Varying a minibinder against a bacterial DUF4258 protein

The target is a DUF4258 domain-containing protein from bacteria.

Target sequence: MNFIFSNHALQELQRRGLQQNMVESVLNNPQQIIEEKEGRKAYQSQVDFGGGKIYLVRVIVADNIDPAVVITAYRTSKITKYWI

Starting minibinder, 77 residues: SEEERELFRRRYEAFSPLIERAGGRLTRIRRPRRSESGEEFEYALVVDLGGTKPIYRKEDLDSLEKFMDFVRSALAQ

Folding the sequences together gives this model.
């Protein structure tokens, strides 16, 4: 599936210090996908950010359109909140 | 249901290392289920070994024998 990043998503990546290639790796090889209503999905993987520091990277996508649009992405230490 | 969630968790934990060792990936999916309550979810597993990406739902995983056959077939490719 082809993905494009919204301007908002690119701004959020820069603000949060998330590399776009990291987000793209989660999009292309997700550990989990949570499908929501209205074509929104959360693609998510646990990622080691060095030294055994594991965060959950969540990428929010609208894929009821073609190409699919990355709405935003973030990392969180609150893994159990989102992990299925 | 919570039983379905735990079933998929246990299957994932049991076989993900084997599939990853063979160069593949096992992905867990949660989808909204069409139900009268409107709050139920269904779970699935997607197996990616470089070819087609079969999806396995509860009915495919209820039997350990069926799941073991699926894993053996996936690893043989």

All structures and binding outcomes here are computed predictions, not measurements.

1. What happens on changing Tyr12 to Trp in the binder's first helix? Prediction: The variant scores below the starting sequence, which remains the working design. Tyr12 has no consistent contact with the target, and with the larger ring the model finds no reliable binding pose. The contacts do not explain why.

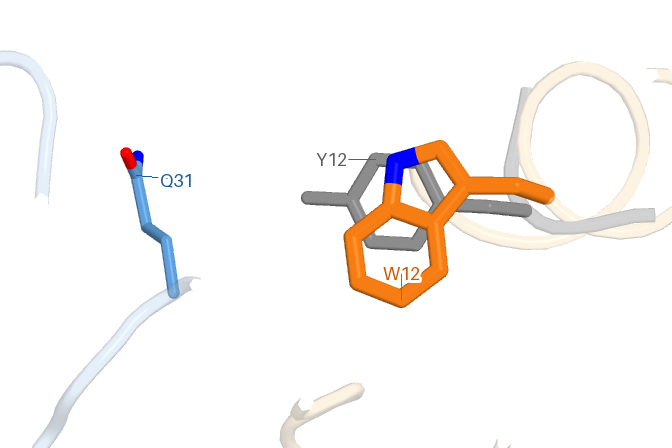
Tyr12 to Trp overlaid on the earlier pose near target Gln31, with the old side chain gray, the new one orange and target residues blue. Each close-up shows one of several predicted models, with close polar atoms joined by dashes; the text counts only contacts that most of the models share.

2. How does Thr27 to Met, in the binder's first strand, fare? Prediction: The modelled interface deteriorates. Thr27 hydrogen-bonds to the backbone of target Pro30 and nestles against target Pro30, Gln31 and Gln32. Methionine leaves the pose uncertain, perhaps because its long side chain fits poorly so close to the target's backbone.

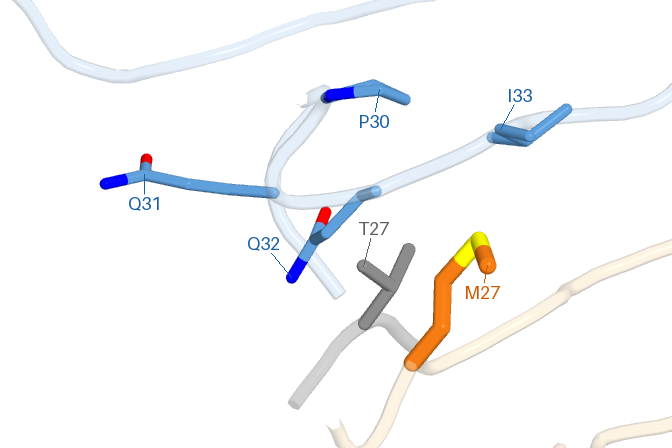
Thr27 to Met beside target Pro30, Gln31, Gln32 and Ile33.

3. What about Arg25 to Trp together with Leu26 to Asp? Prediction: The pair is deleterious in the model. Binder Arg25 rests against target Asn29, while binder Leu26 only grazes target Gln31. The variant cannot be placed with confidence. Either the bulky ring or the new charge could be responsible.

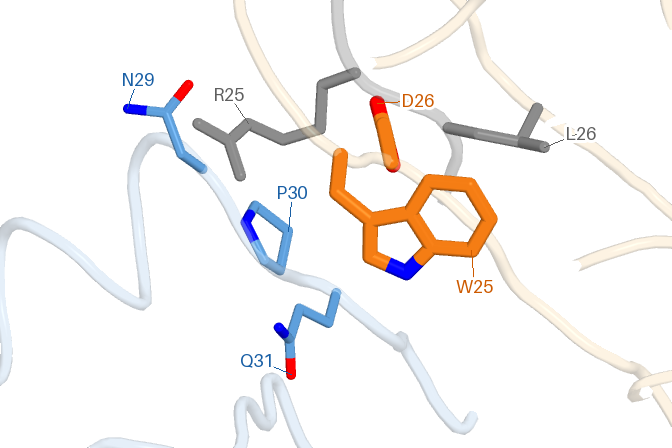
Arg25 to Trp and Leu26 to Asp on the earlier pose, with target Asn29, Pro30 and Gln31.

4. What does Arg30 to Leu do? Prediction: Binding becomes less likely, by the model. Binder Arg30 pairs its backbone with target Ile33 and Glu35 and leans on target Ile84. Leucine could make the same backbone bonds, yet no dependable complex emerges, suggesting that the side chain's reach or charge matters too.

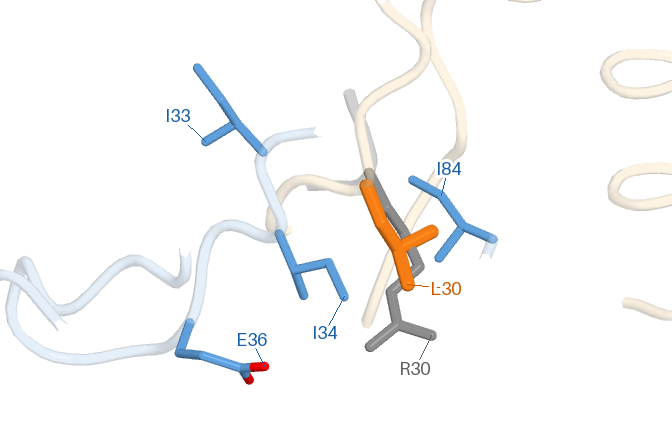
Arg30 to Leu on the earlier pose, with target Ile33, Ile34, Glu36 and Ile84.

5. How does the model respond to Pro32 to Ala? Prediction: This variant scores below the working design. The proline ring sits against target Glu35 and Glu36. Alanine offers less surface and less backbone rigidity, and either loss might explain why the pose becomes uncertain.

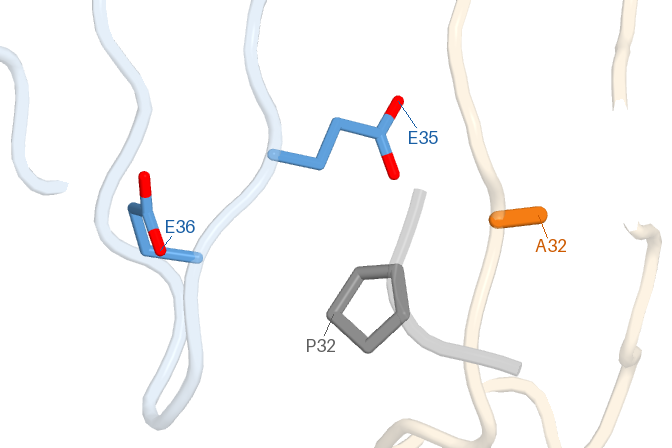
Pro32 to Ala on the earlier pose, beside target Glu35 and Glu36.

6. What if Thr27 to Ser comes with Asp69 to Ala? Prediction: Together they are expected to be deleterious. Serine keeps the hydroxyl that can bond to target Pro30 but lacks threonine's methyl group. Asp69, in the binder's second helix, has no regular target partner. No trustworthy pose results, and this variant alone cannot divide the blame.

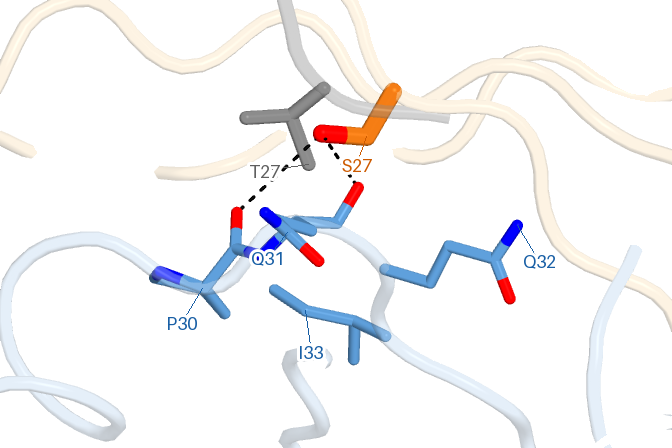
Thr27 to Ser with target Pro30, Gln31, Gln32 and Ile33.

7. Where does Thr27 to Leu land? Prediction: It scores below the working design. Threonine's close fit along target Pro30 to Gln32 gives way to an uncertain pose. Leucine is larger and branches farther from the backbone, so its shape may not suit the space.

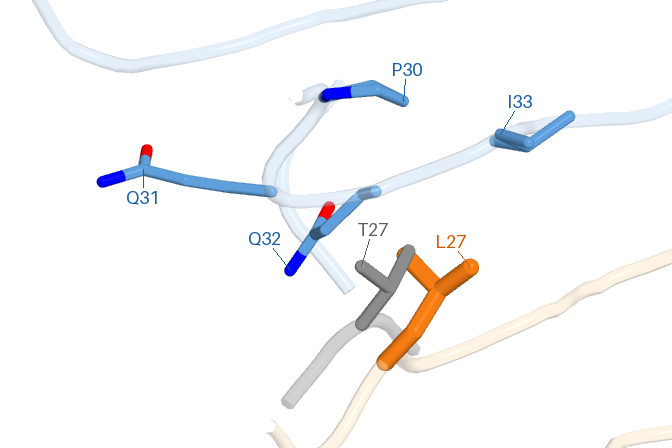
Thr27 to Leu against target Pro30, Gln31, Gln32 and Ile33.

8. What is the effect of Thr27 to Val? Prediction: The change is about neutral in the model, and the working design keeps threonine. Valine gives up the hydrogen bond and only brushes target Pro30 through Ile33. Elsewhere, binder Arg25 now bonds to the backbone of target Pro30 and binder Tyr43 meets target Ile84, while binder Pro32 loses target Glu36. Valine shares threonine's compact shape, branched at the beta carbon, so shape may matter more here than the hydroxyl.

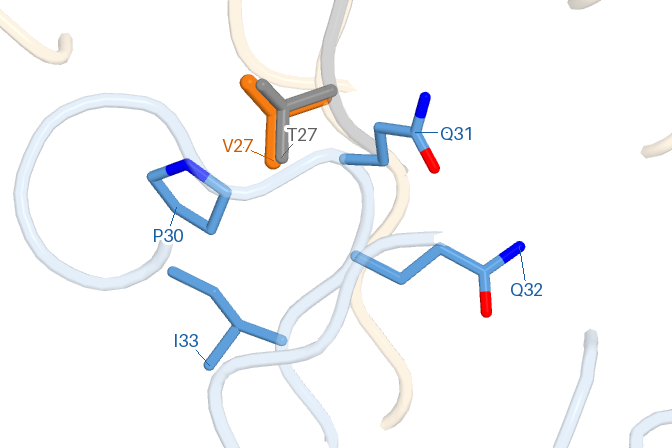
Thr27 to Val next to target Pro30, Gln31, Gln32 and Ile33.

9. How does Arg31 to His compare? Prediction: The modelled interface deteriorates. Binder Arg31 lies against target Glu35 and forms a salt bridge with it. Histidine, shorter and mostly uncharged, probably cannot replace that pairing, and the model settles on no clear pose.

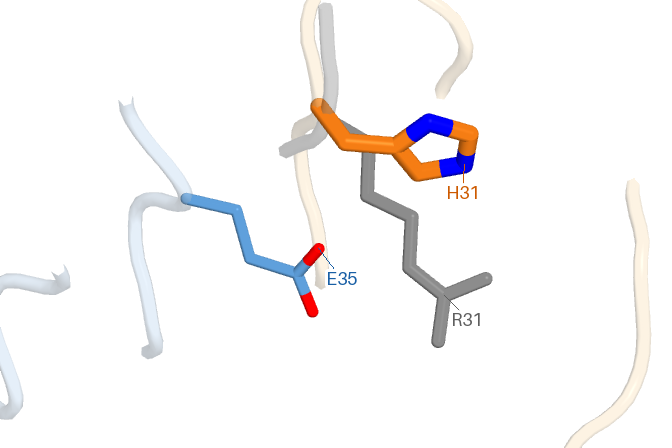
Arg31 to His on the earlier pose, near target Glu35.

10. What does Thr27 to Ser do alone? Prediction: By the model, this variant is less likely to bind. The pose is unreliable even with binder Asp69 intact. A hydroxyl for target Pro30 is apparently not enough without threonine's branch, which adds packing surface and favors a strand conformation.

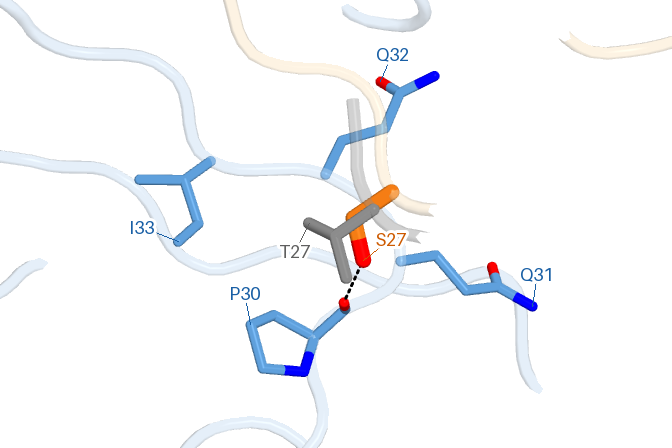
Thr27 to Ser beside target Pro30, Gln31, Gln32 and Ile33.

11. What comes of combining Arg28 to Asp with Arg30 to Val? Prediction: The combination scores below the working design. Binder Arg28 pairs backbone to backbone with target Gln31 and Ile33, and binder Arg30 continues that ladder to Glu35. Both touch target Ile84, and Arg28 also bonds to its backbone. The variant has no convincing pose. Shorter side chains may fail to reach Ile84, but the two effects cannot be separated.

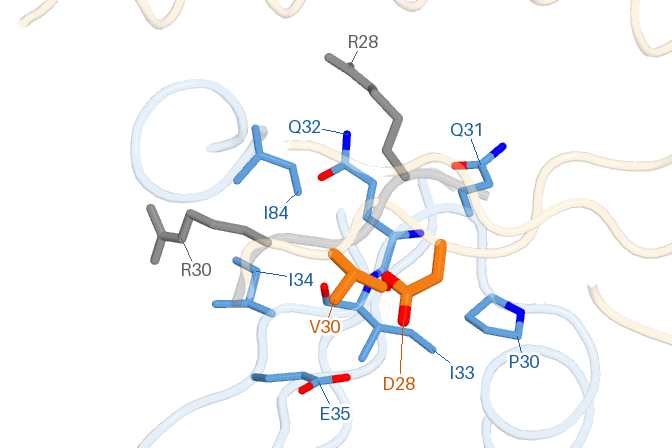
Arg28 to Asp and Arg30 to Val on the earlier pose, with target Pro30 through Glu35 and Ile84.

12. What about Arg34 to Glu, farther along the binder's first strand? Prediction: The variant scores above the working design and replaces it. Neither residue makes a lasting target contact, so the contacts leave this result unexplained. A more favorable charge near target Lys37 is one possibility.

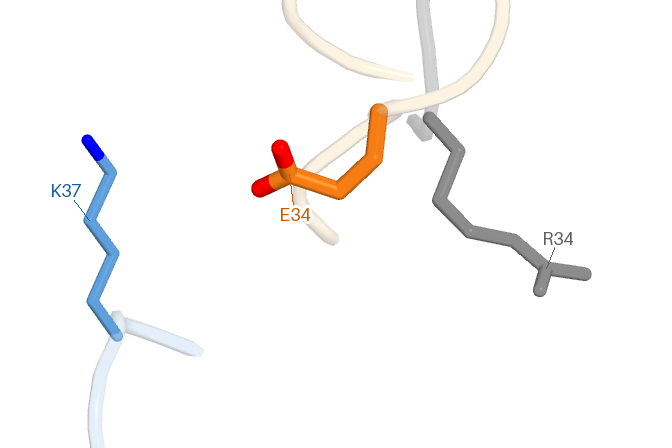
Arg34 to Glu shown with target Lys37.

13. How does Arg28 to Ile fare? Prediction: The modelled interface improves, and the change is carried forward. The backbone bonds to target Gln31 and Ile33 persist. Isoleucine loses arginine's hydrogen bond to target Ile84 but packs against both that residue and target Gln32, and binder Arg31 regains its salt bridge to target Glu35. A nonpolar, strand-favoring side chain plausibly makes a better neighbor for Ile84.

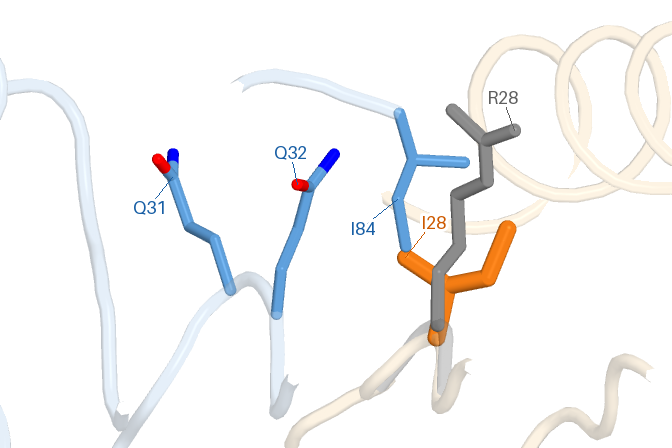
Arg28 to Ile among target Gln31, Gln32 and Ile84.

14. What does Tyr12 to Trp do with binder Glu34 and Ile28 in place? Prediction: Here it is expected to be beneficial, and it joins the working design. Tyrosine only skims target Gln31, whereas the broader tryptophan ring lies against target Gln31 and Trp83. The same change scores below the start in variant 1, so its value seems to depend on the rest of the binder.

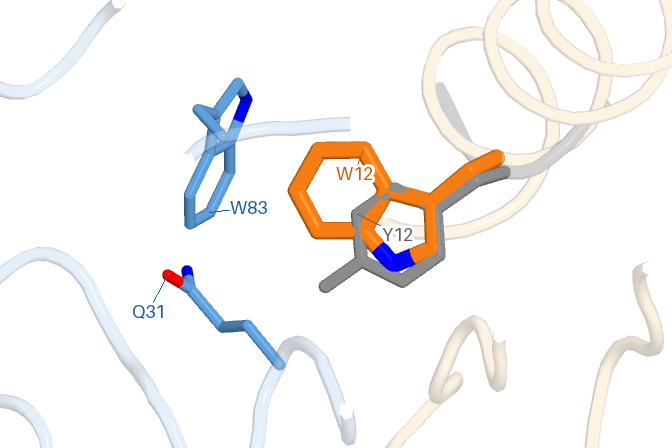
Tyr12 to Trp with target Gln31 and Trp83.

15. What happens with Ile28 to Phe plus Pro32 to Asn? Prediction: The model finds this variant more likely to bind, and it becomes the working design. Binder Phe28 keeps the backbone pairing and contacts target Gln32 and Ile84. Binder Asn32 still touches target Glu35, adding a backbone hydrogen bond to it and a bond to the backbone of target Glu36. Unlike proline, asparagine can donate hydrogen bonds, which may help, though neither change is tested alone. Nearby, binder Arg30 trades target Ile34 for Ile84, while target Glu35 loses its packing with binder Ile29 and its salt bridge with binder Arg31.

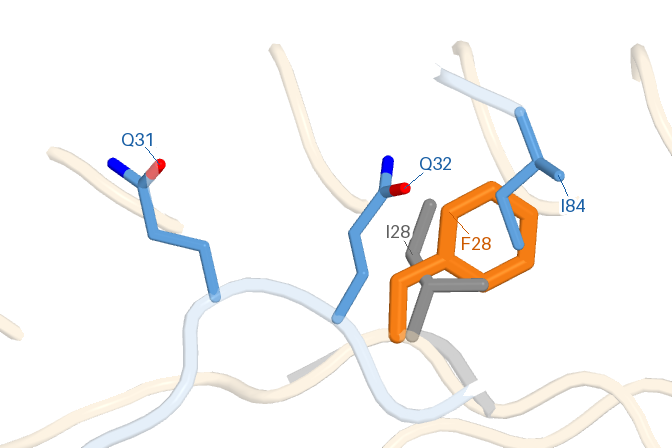
Ile28 to Phe beside target Gln31, Gln32 and Ile84.

16. Where does Phe28 to Tyr land? Prediction: It scores far below the working design. The binder shifts, and position 28 loses its backbone pairing and its packing with target Gln32 and Ile84, leaving a glancing contact with target Glu35. The only addition is a hydroxyl, which may lack room or a bonding partner in the original pose.

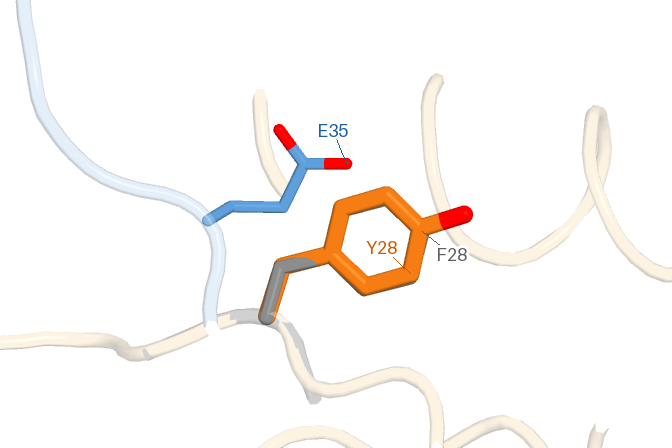
Phe28 to Tyr near target Glu35, with the old binder overlaid on the new pose.

17. What is the effect of Phe28 to Leu? Prediction: It is roughly neutral in the model, so phenylalanine stays. Leucine retains the backbone bonds to target Gln31 and Ile33 and the contact with target Ile84, but not with Gln32. Binder Arg9 also comes to rest on Ile84. An aromatic ring therefore appears optional.

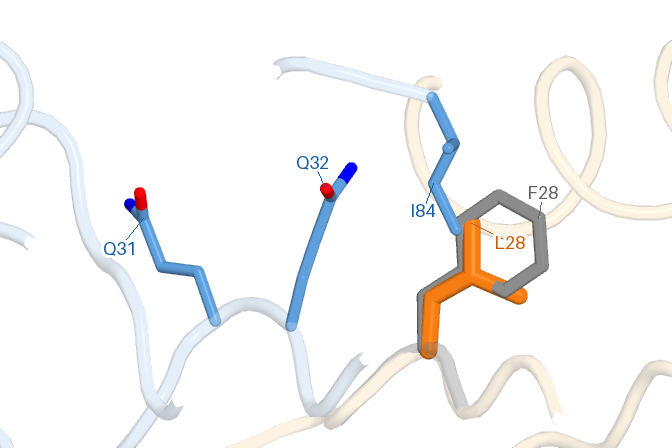
Phe28 to Leu with target Gln31, Gln32 and Ile84.

The best design overall is variant 15, which differs from the start by Tyr12 to Trp, Arg28 to Phe, Pro32 to Asn and Arg34 to Glu. It scores far above the start, and its interface is predicted with confidence.

Final sequence: SEEERELFRRRWEAFSPLIERAGGRLTFIRRNRESESGEEFEYALVVDLGGTKPIYRKEDLDSLEKFMDFVRSALAQ

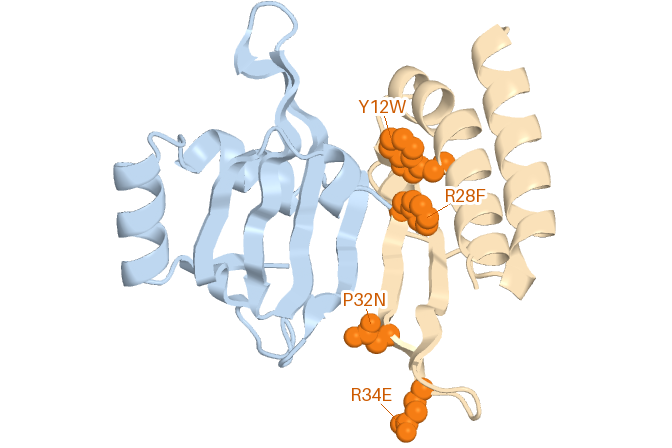
The final complex, with the target pale blue, the binder pale orange and side chains that differ from the start as orange spheres.

The predictions favor a binder strand that pairs with target Gln31, Ile33 and Glu35 through the backbones of binder positions 28 and 30. Binder position 27 suits a small, beta-branched residue, Thr or Val, beside target Pro30. Position 28 suits a nonpolar side chain such as Phe, Leu or Ile against target Ile84, a residue also contacted by binder Arg5, Arg9 and Arg30.

At the edges, the favored design has Arg25 against target Asn29, and Asn32, tested only alongside Phe28, bonding to target Glu35 and Glu36. Glu is preferred to Arg at binder position 34 despite making no consistent contact. With Glu34 and a nonpolar residue 28 in place, binder Trp12 adds packing against target Gln31 and Trp83.

The predictions argue against Met, Leu or Ser at binder position 27, and strongly against Tyr at 28. In the starting binder they also disfavor Leu at 30, His at 31 and Ala at 32, as well as Trp25 paired with Asp26 and Asp28 paired with Val30.